# Reshaping a minibinder against a rhodanese-like protein

The starting design is a three-helix minibinder of 71 residues, modelled against a rhodanese-like domain-containing protein from Acidithiobacillus sp. All structures and binding effects described here are computed predictions, and none has been measured.

Target sequence: MSRQCPRIKLTDLRNFITYHHPENRHARQESGRFKCHRYEDFVARDKTSLDIFGRRAYRKAGICTVYTQMPFDPPGIHTDLQDEVNTMNTEAILQKAQERAKAAGKRHAGDLTPEEAHAVLREHPKAILVDVRSQPELDFSGFVEGCCHVPWQLYPGMTPNADFDAELRKKAQPDDLLLLLCRTGGRSLAAAEHLADLGYGHCYNILGGLEGKPDTHGQRGKVEGWKASGLPWRHK

Starting binder sequence: MTKSQRQWFLMEALYAIVEYTPNDDPILQEMRRLSREFNRTDDPAEASRLFEEFLKAFEALQDKREREAAQ

Structure prediction before any mutation:
């Protein structure tokens, strides 16, 4: 099997990147012609996977970022943590997240609280929420509207998704800001570190996931995670 | 190449080699480490050094594969 992988010349790879990288579309635009060749269009030659403008699922997630308009803050009930997150700019939030992951020895870019992740999704035009849960979990336990779904493990059996890398590559680019969500933060941590090992530079894990650990009565969504933080989510 | 173009280069090289290389191969592990550090640094000189070291590791891994295939 390994004998079938021919040597990749550095010059060929550099030429591929130079020709197909999005920044080079501007050079053609300056010449008075508009020609858009997306990286995924070159790699994925299946025309049925993209529309005529090359739109992807993650682009839809970026347009429909989770946003909660707070029309009125109740007096004396607003928490200090919520106030801090609401006033921090995205860059400060991401830097704090990076420091957490680095301090913990993790390989990916950063760890976000659910409140921080929501703030980033609301404010950062290129942020993509990636739900890495199995399909039945989205179908029956709820989901964050606008997410891009790429399962890390498959039901039944929760076996590894052998197509995870190929599926994500169709929906994201290496410099995209990816916020990864699972049930409790475990699978999304594994996915974030895996993608960092593949060269994705901006993968952030959402601590506690959608539902977090159960409370003393065995109920999730009460003590940690996106649901416990009061952030917007829904059932299908 | 810009930093973004170099990020794309790192990913393409890793995608091309990871499937055919044992996960515990020390050269592959070094490539992964260099890629992560490249993505973390804001210092252009450090980024350039890390990228050049990644290129050397990538070529060394390909040399090793060719030697093993010729046995």
């Amino acid at each position: 099997m390994s004998r079938q992988c021919p040597r990749i010349k550095l010059t060929d790879l550099r030429n591929f990147i130079t020709y197909h990288h999005p920044e080079n579309r501007h050079a053609r635009q300056e010449s008075g012609r508009f020609k858009c060749h997306r990286y995924e269009d070159f790699v994925a030659r299946d025309k049925t996977s993209l529309d005529i403008f090359g739109r992807r699922a993650y682009r839809k997630a970026g347009i429909c970022t989770v946003y909660t308009q707070m029309p009125f803050d109740p007096p004396g009930i607003h928490t200090d943590l919520q106030d801090e997150v609401n006033t921090m700019n995205t860059e400060a939030i991401l830097q704090k997240a990076q420091e957490r992951a680095k301090a913990a020895g993790k390989r990916h870019a950063g760890d976000l609280t659910p409140e921080e992740a929501h703030a980033v999704l609301r404010e950062h035009p290129k942020a993509i929420l990636v739900d890495v849960r199995s399909q039945p979990e989205l179908d029956f336990s709820g989901f964050v509207e606008g997410c891009c779904h790429v399962p890390w493990q498959l039901y039944p059996g929760m076996t590894p998704n052998a197509d995870f890398d190929a599926e994500l590559r169709k929906k994201a680019q290496p410099d995209d800001l990816l916020l990864l969500l699972c049930r409790t933060g475990g699978r999304s941590l594994a996915a974030a570190e895996h993608l960092a090992d593949l060269g994705y530079g901006h993968c952030y894990n959402i601590l506690g996931g959608l539902e977090g650990k159960p409370d003393t009565h065995g109920q999730r969504g009460k003590v940690e995670g996106w649901k416990a933080s009061g952030l917007p989510w829904r059932h299908k | 190449m810009t930093k973004s173009q170099r990020q794309w280069f790192l990913m393409e090289a890793l995608y091309a080699i990871v499937e055919y290389t044992p996960n515990d191969d020390p050269i592959l592990q070094e490539m992964r480490r260099l890629s992560r550090e490249f993505n973390r640094t804001d210092d252009p000189a450090e980024a350039s050094r890390l990228f050049e070291e990644f290129l050397k590791a990538f070529e060394a891994l390909q040399d090793k594969r060719e030697r093993e295939a010729a046995q």

Helix 1 of the binder lays Trp8, Phe9 and Glu12 along the target stretch from Leu13 to Pro22. Glu12 also pairs with target Arg169, while binder Tyr15 sits among target Asp165, Arg169, Leu198 and Tyr200. Helix 2 reaches the target loop around Arg107 and the segment from Ala196 to Gly201. Helix 3 covers target Ile8 and Leu10, and its Glu59, Asp63 and Glu66 gather around target Arg7.

Each candidate is made from the current lead and compared with it, beginning with this design. Replacements always refer to binder residues.

## 1. Arg36Gln

Arg36Gln, in helix 2, ranks far lower than the starting design and is set aside. The arginine forms a salt bridge with target Asp197 and rests against target Ala196 and Arg107, despite the like charge of the latter. Glutamine is shorter and neutral, and with it the binder cannot be placed reliably on the target. Lost reach or charge may be responsible, but there are no dependable new contacts to inspect.

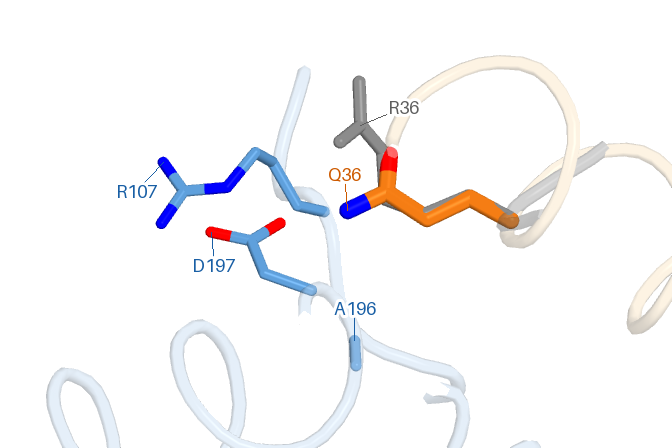
Arg36Gln laid onto the earlier pose near target Arg107, Ala196 and Asp197, with the old side chain gray, the new one orange and target residues blue. Dashes in these pictures mark polar contacts in a single prediction; the discussion ignores those that don't recur across predictions.

## 2. Gln5His and Trp8Arg

Together, Gln5His and Trp8Arg are predicted to be strongly deleterious, so neither is kept. Both original helix 1 residues touch target Ile17 and His21, and the tryptophan extends to target Pro22, Tyr39, Gln173 and Pro174. The candidate yields no trustworthy binding mode. Exchanging a broad aromatic ring for a flexible cation plausibly spoils that packing, although the histidine could also contribute.

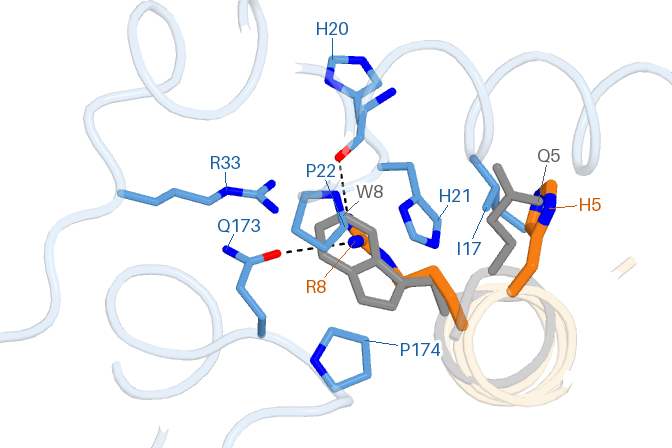
Gln5His and Trp8Arg with target residues including Ile17, His21, Pro22 and Pro174.

## 3. Gln7Lys

Gln7Lys underperforms badly in silico, leaving the lead unchanged. In helix 1, the glutamine only grazes target Pro174, Asp175, Gly199 and His202, yet with lysine the whole complex becomes uncertain. Such light contacts do not explain so large an effect.

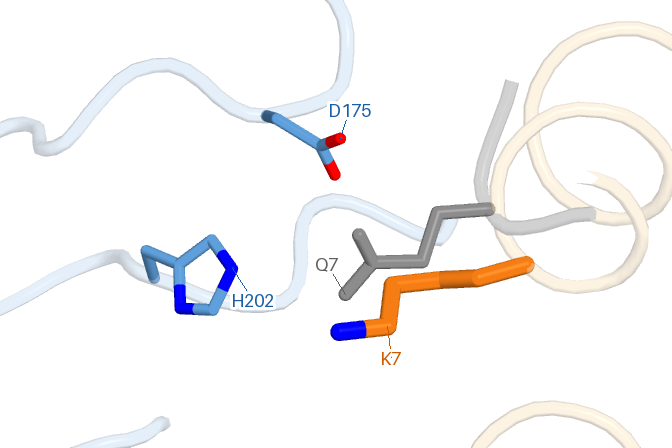
Gln7Lys beside target Asp175 and His202.

## 4. Glu66Asp

The helix 3 replacement Glu66Asp is predicted to be neutral, and the lead keeps its glutamate. Aspartate preserves the salt bridge to target Arg7 but gives up the packing against it, while binder Val18 picks up a contact with target Leu198. Charge therefore seems to matter more here than side-chain length.

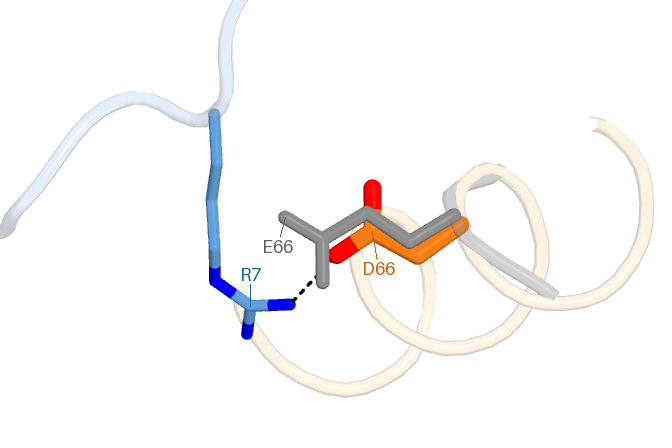
Glu66Asp beside target Arg7.

## 5. Asp63Gly

With Asp63Gly, the predicted effect is negative and the candidate is dropped. The salt bridge to target Arg7 gives way to a glancing contact, and binder Thr2 no longer packs against target Glu23. Losing the charge pair is a likely cost, and glycine may also loosen helix 3.

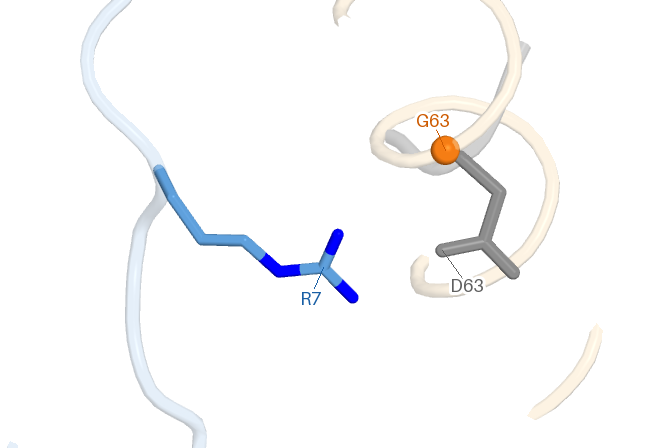
Asp63Gly beside target Arg7.

## 6. Glu66Trp

Glu66Trp ranks lower than the current lead and is not retained. Where glutamate both packs and pairs with target Arg7, tryptophan merely brushes that residue and target Cys5. Binder Phe58 also loses its contact with target Ile8. An indole can stack on arginine, but here it appears to offer little in return for the missing acid.

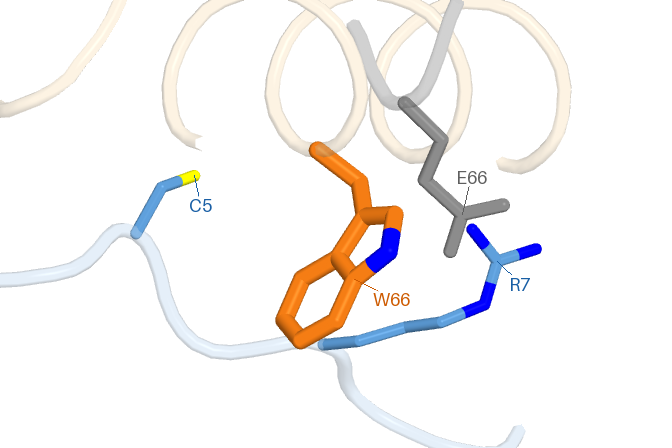
Glu66Trp with target Cys5 and Arg7.

## 7. Ser35Gly

Ser35Gly has a large negative predicted effect, so the starting design remains the lead. The serine hardly meets the target, just skimming Gly199, but the glycine variant has no well-defined placement. The contacts do not account for this; one possibility is that the more flexible backbone destabilizes helix 2.

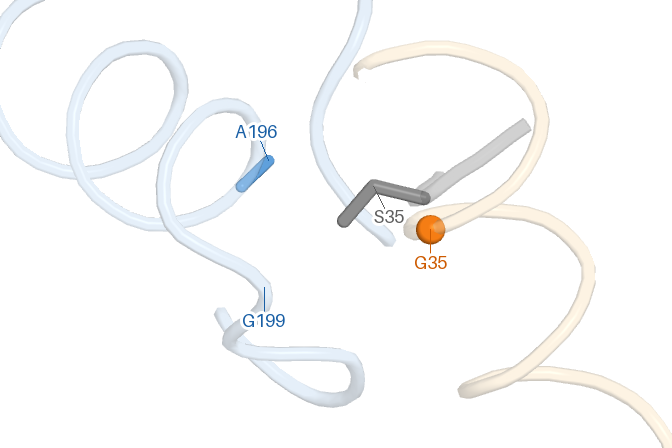
Ser35Gly near target Ala196 and Gly199.

## 8. Leu14Phe

Leu14Phe outperforms the starting design in silico and becomes the current lead. From helix 1, leucine contacts target Leu198, whereas phenylalanine covers both Leu198 and Gly199. Glycine leaves its backbone exposed, and a flat ring probably suits that surface.

The surroundings adjust as well. Binder Tyr20 reaches target Gln4, and binder Arg32 gains a hydrogen bond to the backbone of target Asp197. Meanwhile, binder Thr2 stops packing against target Glu23, and binder Arg36 loses its contact with target Ala196 and its salt bridge to Asp197. That bridge thus looks dispensable, at least in this setting.

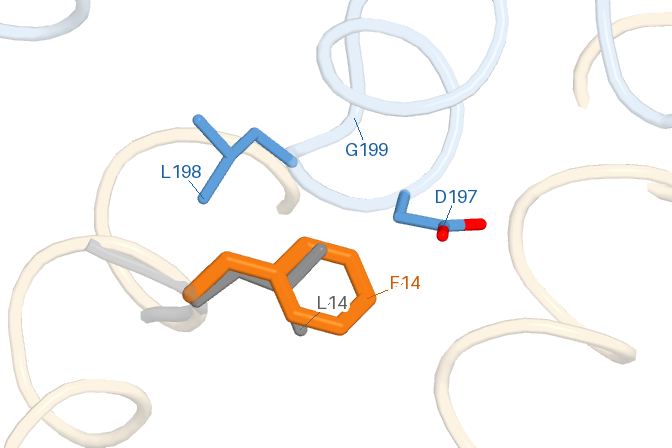
Leu14Phe with target Asp197, Leu198 and Gly199.

## 9. Tyr15Ala

Tyr15Ala ranks far below the new lead and is discarded. The tyrosine ring packs among target Asp165, Arg169, Leu198 and Tyr200, and the residue hydrogen-bonds to Tyr200 and the Asp165 backbone. Alanine retains only a faint touch on Arg169. Binder Met11 and Ala16 gain contacts with target Arg169 and Ile8, respectively, but these apparently cannot replace a side chain that both fills the site and satisfies its polar groups.

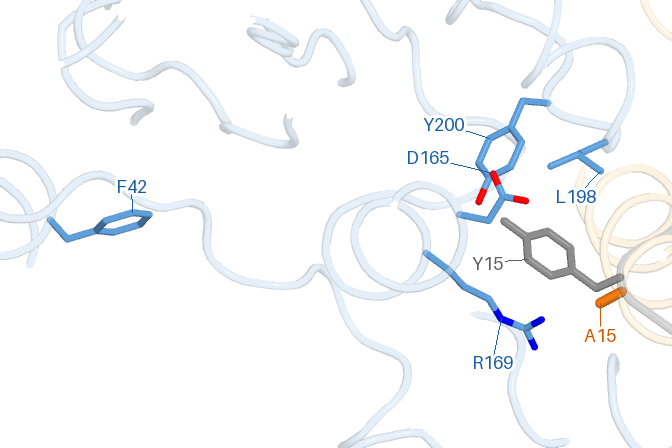
Tyr15Ala among target Phe42, Asp165, Arg169, Leu198 and Tyr200.

## 10. Asp63Thr

Asp63Thr is predicted to be deleterious, and aspartate stays. Threonine offers target Arg7 a hydrogen bond in place of the salt bridge, and the backbone of binder Glu59 also gains one to that arginine. Since both glycine and threonine fall short, the simplest reading is that position 63 benefits from a negative charge.

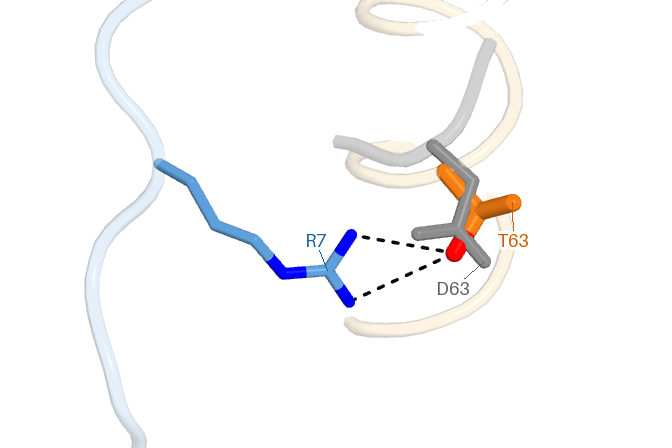
Asp63Thr beside target Arg7.

## 11. Arg40Tyr

For Arg40Tyr, the predicted effect is strongly negative and the lead is unchanged. This helix 2 arginine hydrogen-bonds to the backbone of target Lys106. With tyrosine, the model finds no convincing arrangement of the two proteins. A rigid ring may be unable to reach the loop backbone as the long, flexible arginine does.

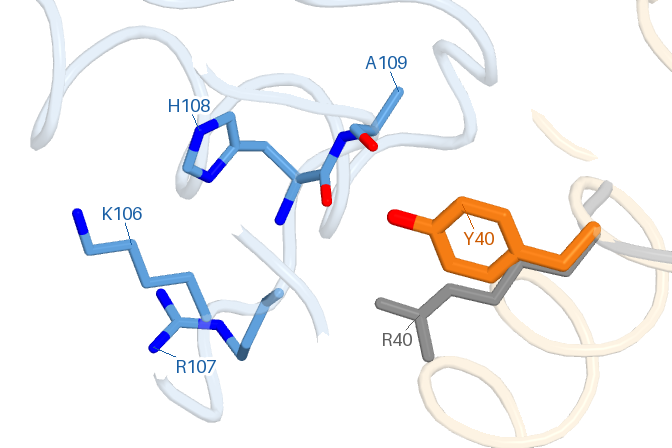
Arg40Tyr laid onto the earlier pose beside target Lys106, Arg107, His108 and Ala109.

## 12. Glu12Tyr and Glu59Ala

The candidate combining Glu12Tyr and Glu59Ala underperforms by a wide margin in silico, and neither replacement goes forward. In the lead, Glu12 lies against target Leu13 and Ile17 while pairing with Arg169, and Glu59 lies against target Leu10 while pairing with Arg7. Without these acids, the binder's position is unresolved. The missing salt bridges are a reasonable explanation, though the cost cannot be divided between the two sites.

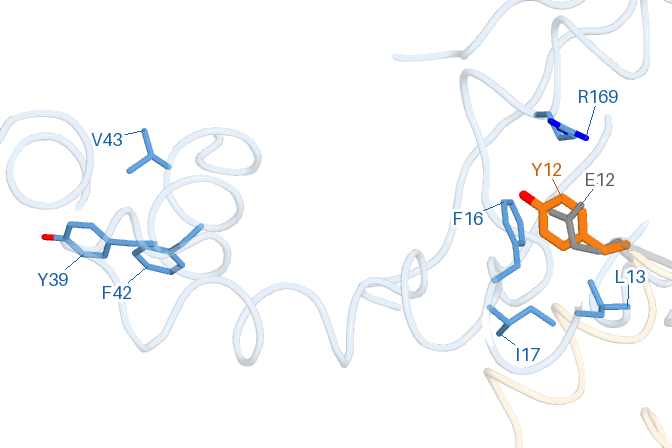
Glu12Tyr with target residues including Leu13, Phe16, Ile17 and Arg169.

## 13. Glu12Asp

On its own, Glu12Asp ranks far lower and is rejected. The charge is conserved, yet no reliable complex emerges. Glutamate's extra methylene probably lets it lie along target Leu13 and Ile17 and still bring its carboxylate to Arg169. The same shortening is tolerated at binder position 66, so whether a replacement is conservative depends on its site.

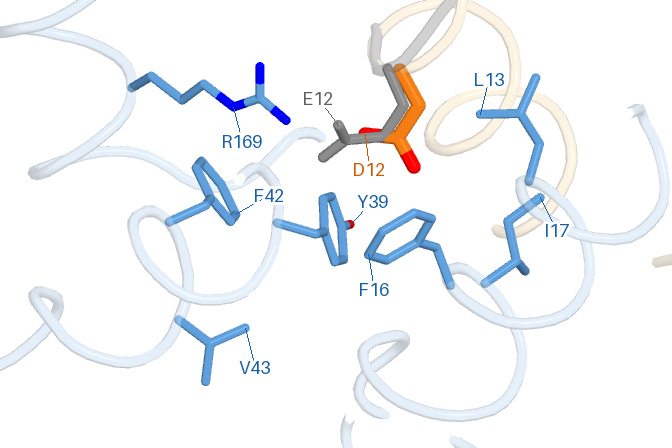
Glu12Asp with target residues including Leu13, Phe16, Ile17 and Arg169.

## 14. Glu66Arg

Glu66Arg is predicted to be highly deleterious and is not adopted. The salt bridge and packing with target Arg7 dwindle to a marginal contact, although binder Gln62 gains packing against target Ile8. The series at position 66 suggests an electrostatic preference: another acid is tolerated, an uncharged aromatic is costly, and a positive charge facing the arginine is very costly.

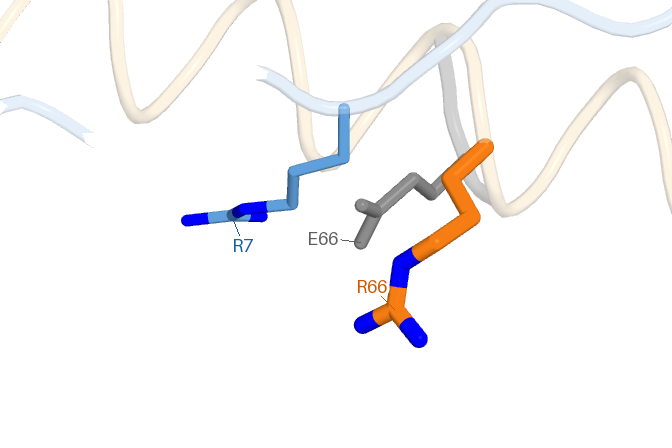
Glu66Arg beside target Arg7.

## 15. Leu55Ala

Leu55Ala ranks higher and joins Leu14Phe in the current lead. The helix 3 leucine rests on target Leu10, while alanine scarcely reaches target Leu10 or Arg14. The new contacts appear in helix 1, where binder Met1 meets target Ile17 and binder Gln7 settles against target Pro174 and Asp175, giving up a hydrogen bond to His202. Local packing does not explain the gain, but removing bulk may let the binder seat itself a little differently.

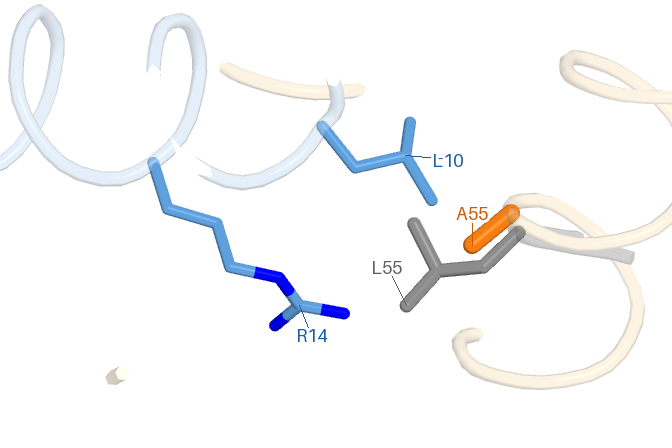
Leu55Ala near target Leu10 and Arg14.

## 16. Arg6Met and Glu59Asp

Arg6Met with Glu59Asp is predicted to be beneficial, and both pass into the current lead. Position 6, in helix 1, has no persistent target contact as either residue. At position 59, aspartate keeps the salt bridge to target Arg7 and the packing against Leu10. These unchanged contacts leave the improvement unexplained, and neither replacement can be credited alone.

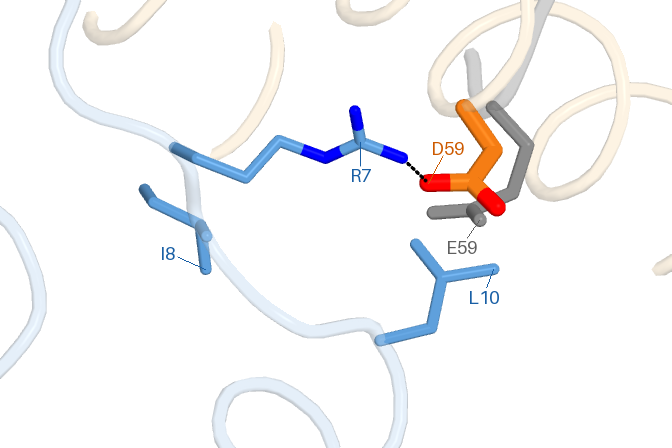
Glu59Asp with target Arg7, Ile8 and Leu10.

## 17. Gln7Lys

Applied to the current lead, Gln7Lys ranks far lower and is left out. Here the glutamine packs against target Pro174 and Asp175 and hydrogen-bonds to the Gly199 backbone. Lysine trades these for a salt bridge to target Asp175 and a hydrogen bond to His202.

Elsewhere, binder Trp8 switches its hydrogen bond from target Asp175 to His21, and binder Tyr15 loses contact with target Leu198. Binder Tyr20 gains a contact with target Arg3, and binder Arg32 a hydrogen bond to the target Asp197 backbone. Lysine fares poorly in both backgrounds, which suggests that it disturbs the seating of helix 1 even when it finds a charge partner.

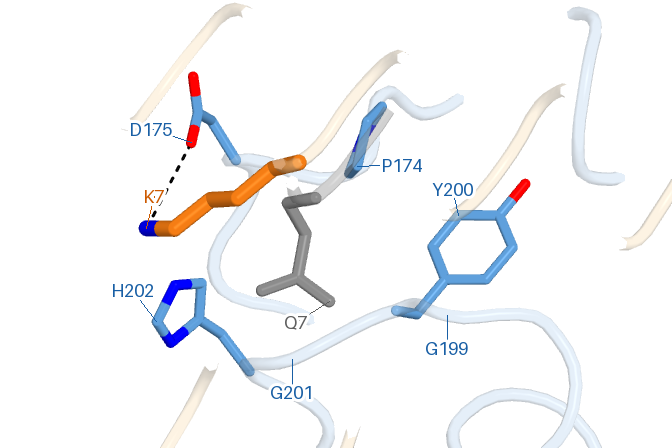
Gln7Lys with target residues including Pro174, Asp175, Gly199 and His202.

## The final design

The best design is candidate 16, which carries Arg6Met, Leu14Phe, Leu55Ala and Glu59Asp. It ranks far higher than the start, and its interface is predicted with confidence.

Final binder sequence: MTKSQMQWFLMEAFYAIVEYTPNDDPILQEMRRLSREFNRTDDPAEASRLFEEFAKAFDALQDKREREAAQ

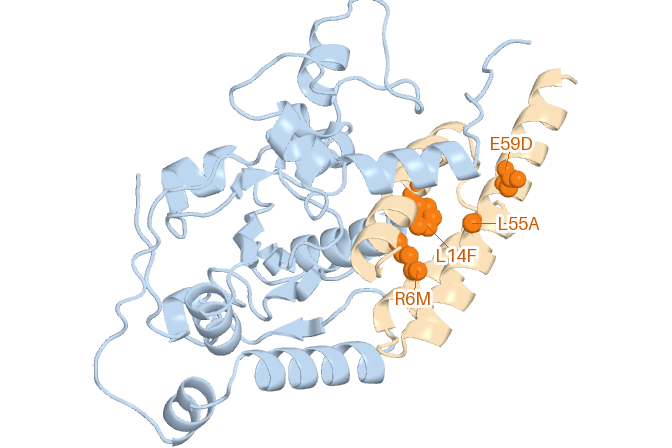
The whole final complex, with the target pale blue, the binder pale orange and side chains that differ from the start as orange spheres.

## What this target wants from a binder

In helix 1, the predictions favor tyrosine at position 15 for packing and hydrogen bonding near target Tyr200, full-length glutamate at 12 for target Arg169, and phenylalanine at 14 over target Leu198 and Gly199. Glutamine is preferred to lysine at 7. The broadly packed binder Trp8 also looks worth keeping, although it is tested only alongside another replacement.

In helix 2, they favor retaining arginines at 36 and 40, beside the target loop around Arg107, and serine at 35. In helix 3, they favor acids facing target Arg7, most clearly at 63 and 66, with either acid serving at 66. Position 59 is acidic in every lead, and alanine is preferred to leucine at 55.

The modelled results argue against glycine at binder positions 35 and 63, shorter side chains at 12 and 15, and uncharged or positive replacements for the acids around target Arg7. They also caution against assuming that a lightly contacting position is free to change, or that a new salt bridge will repay the packing it displaces.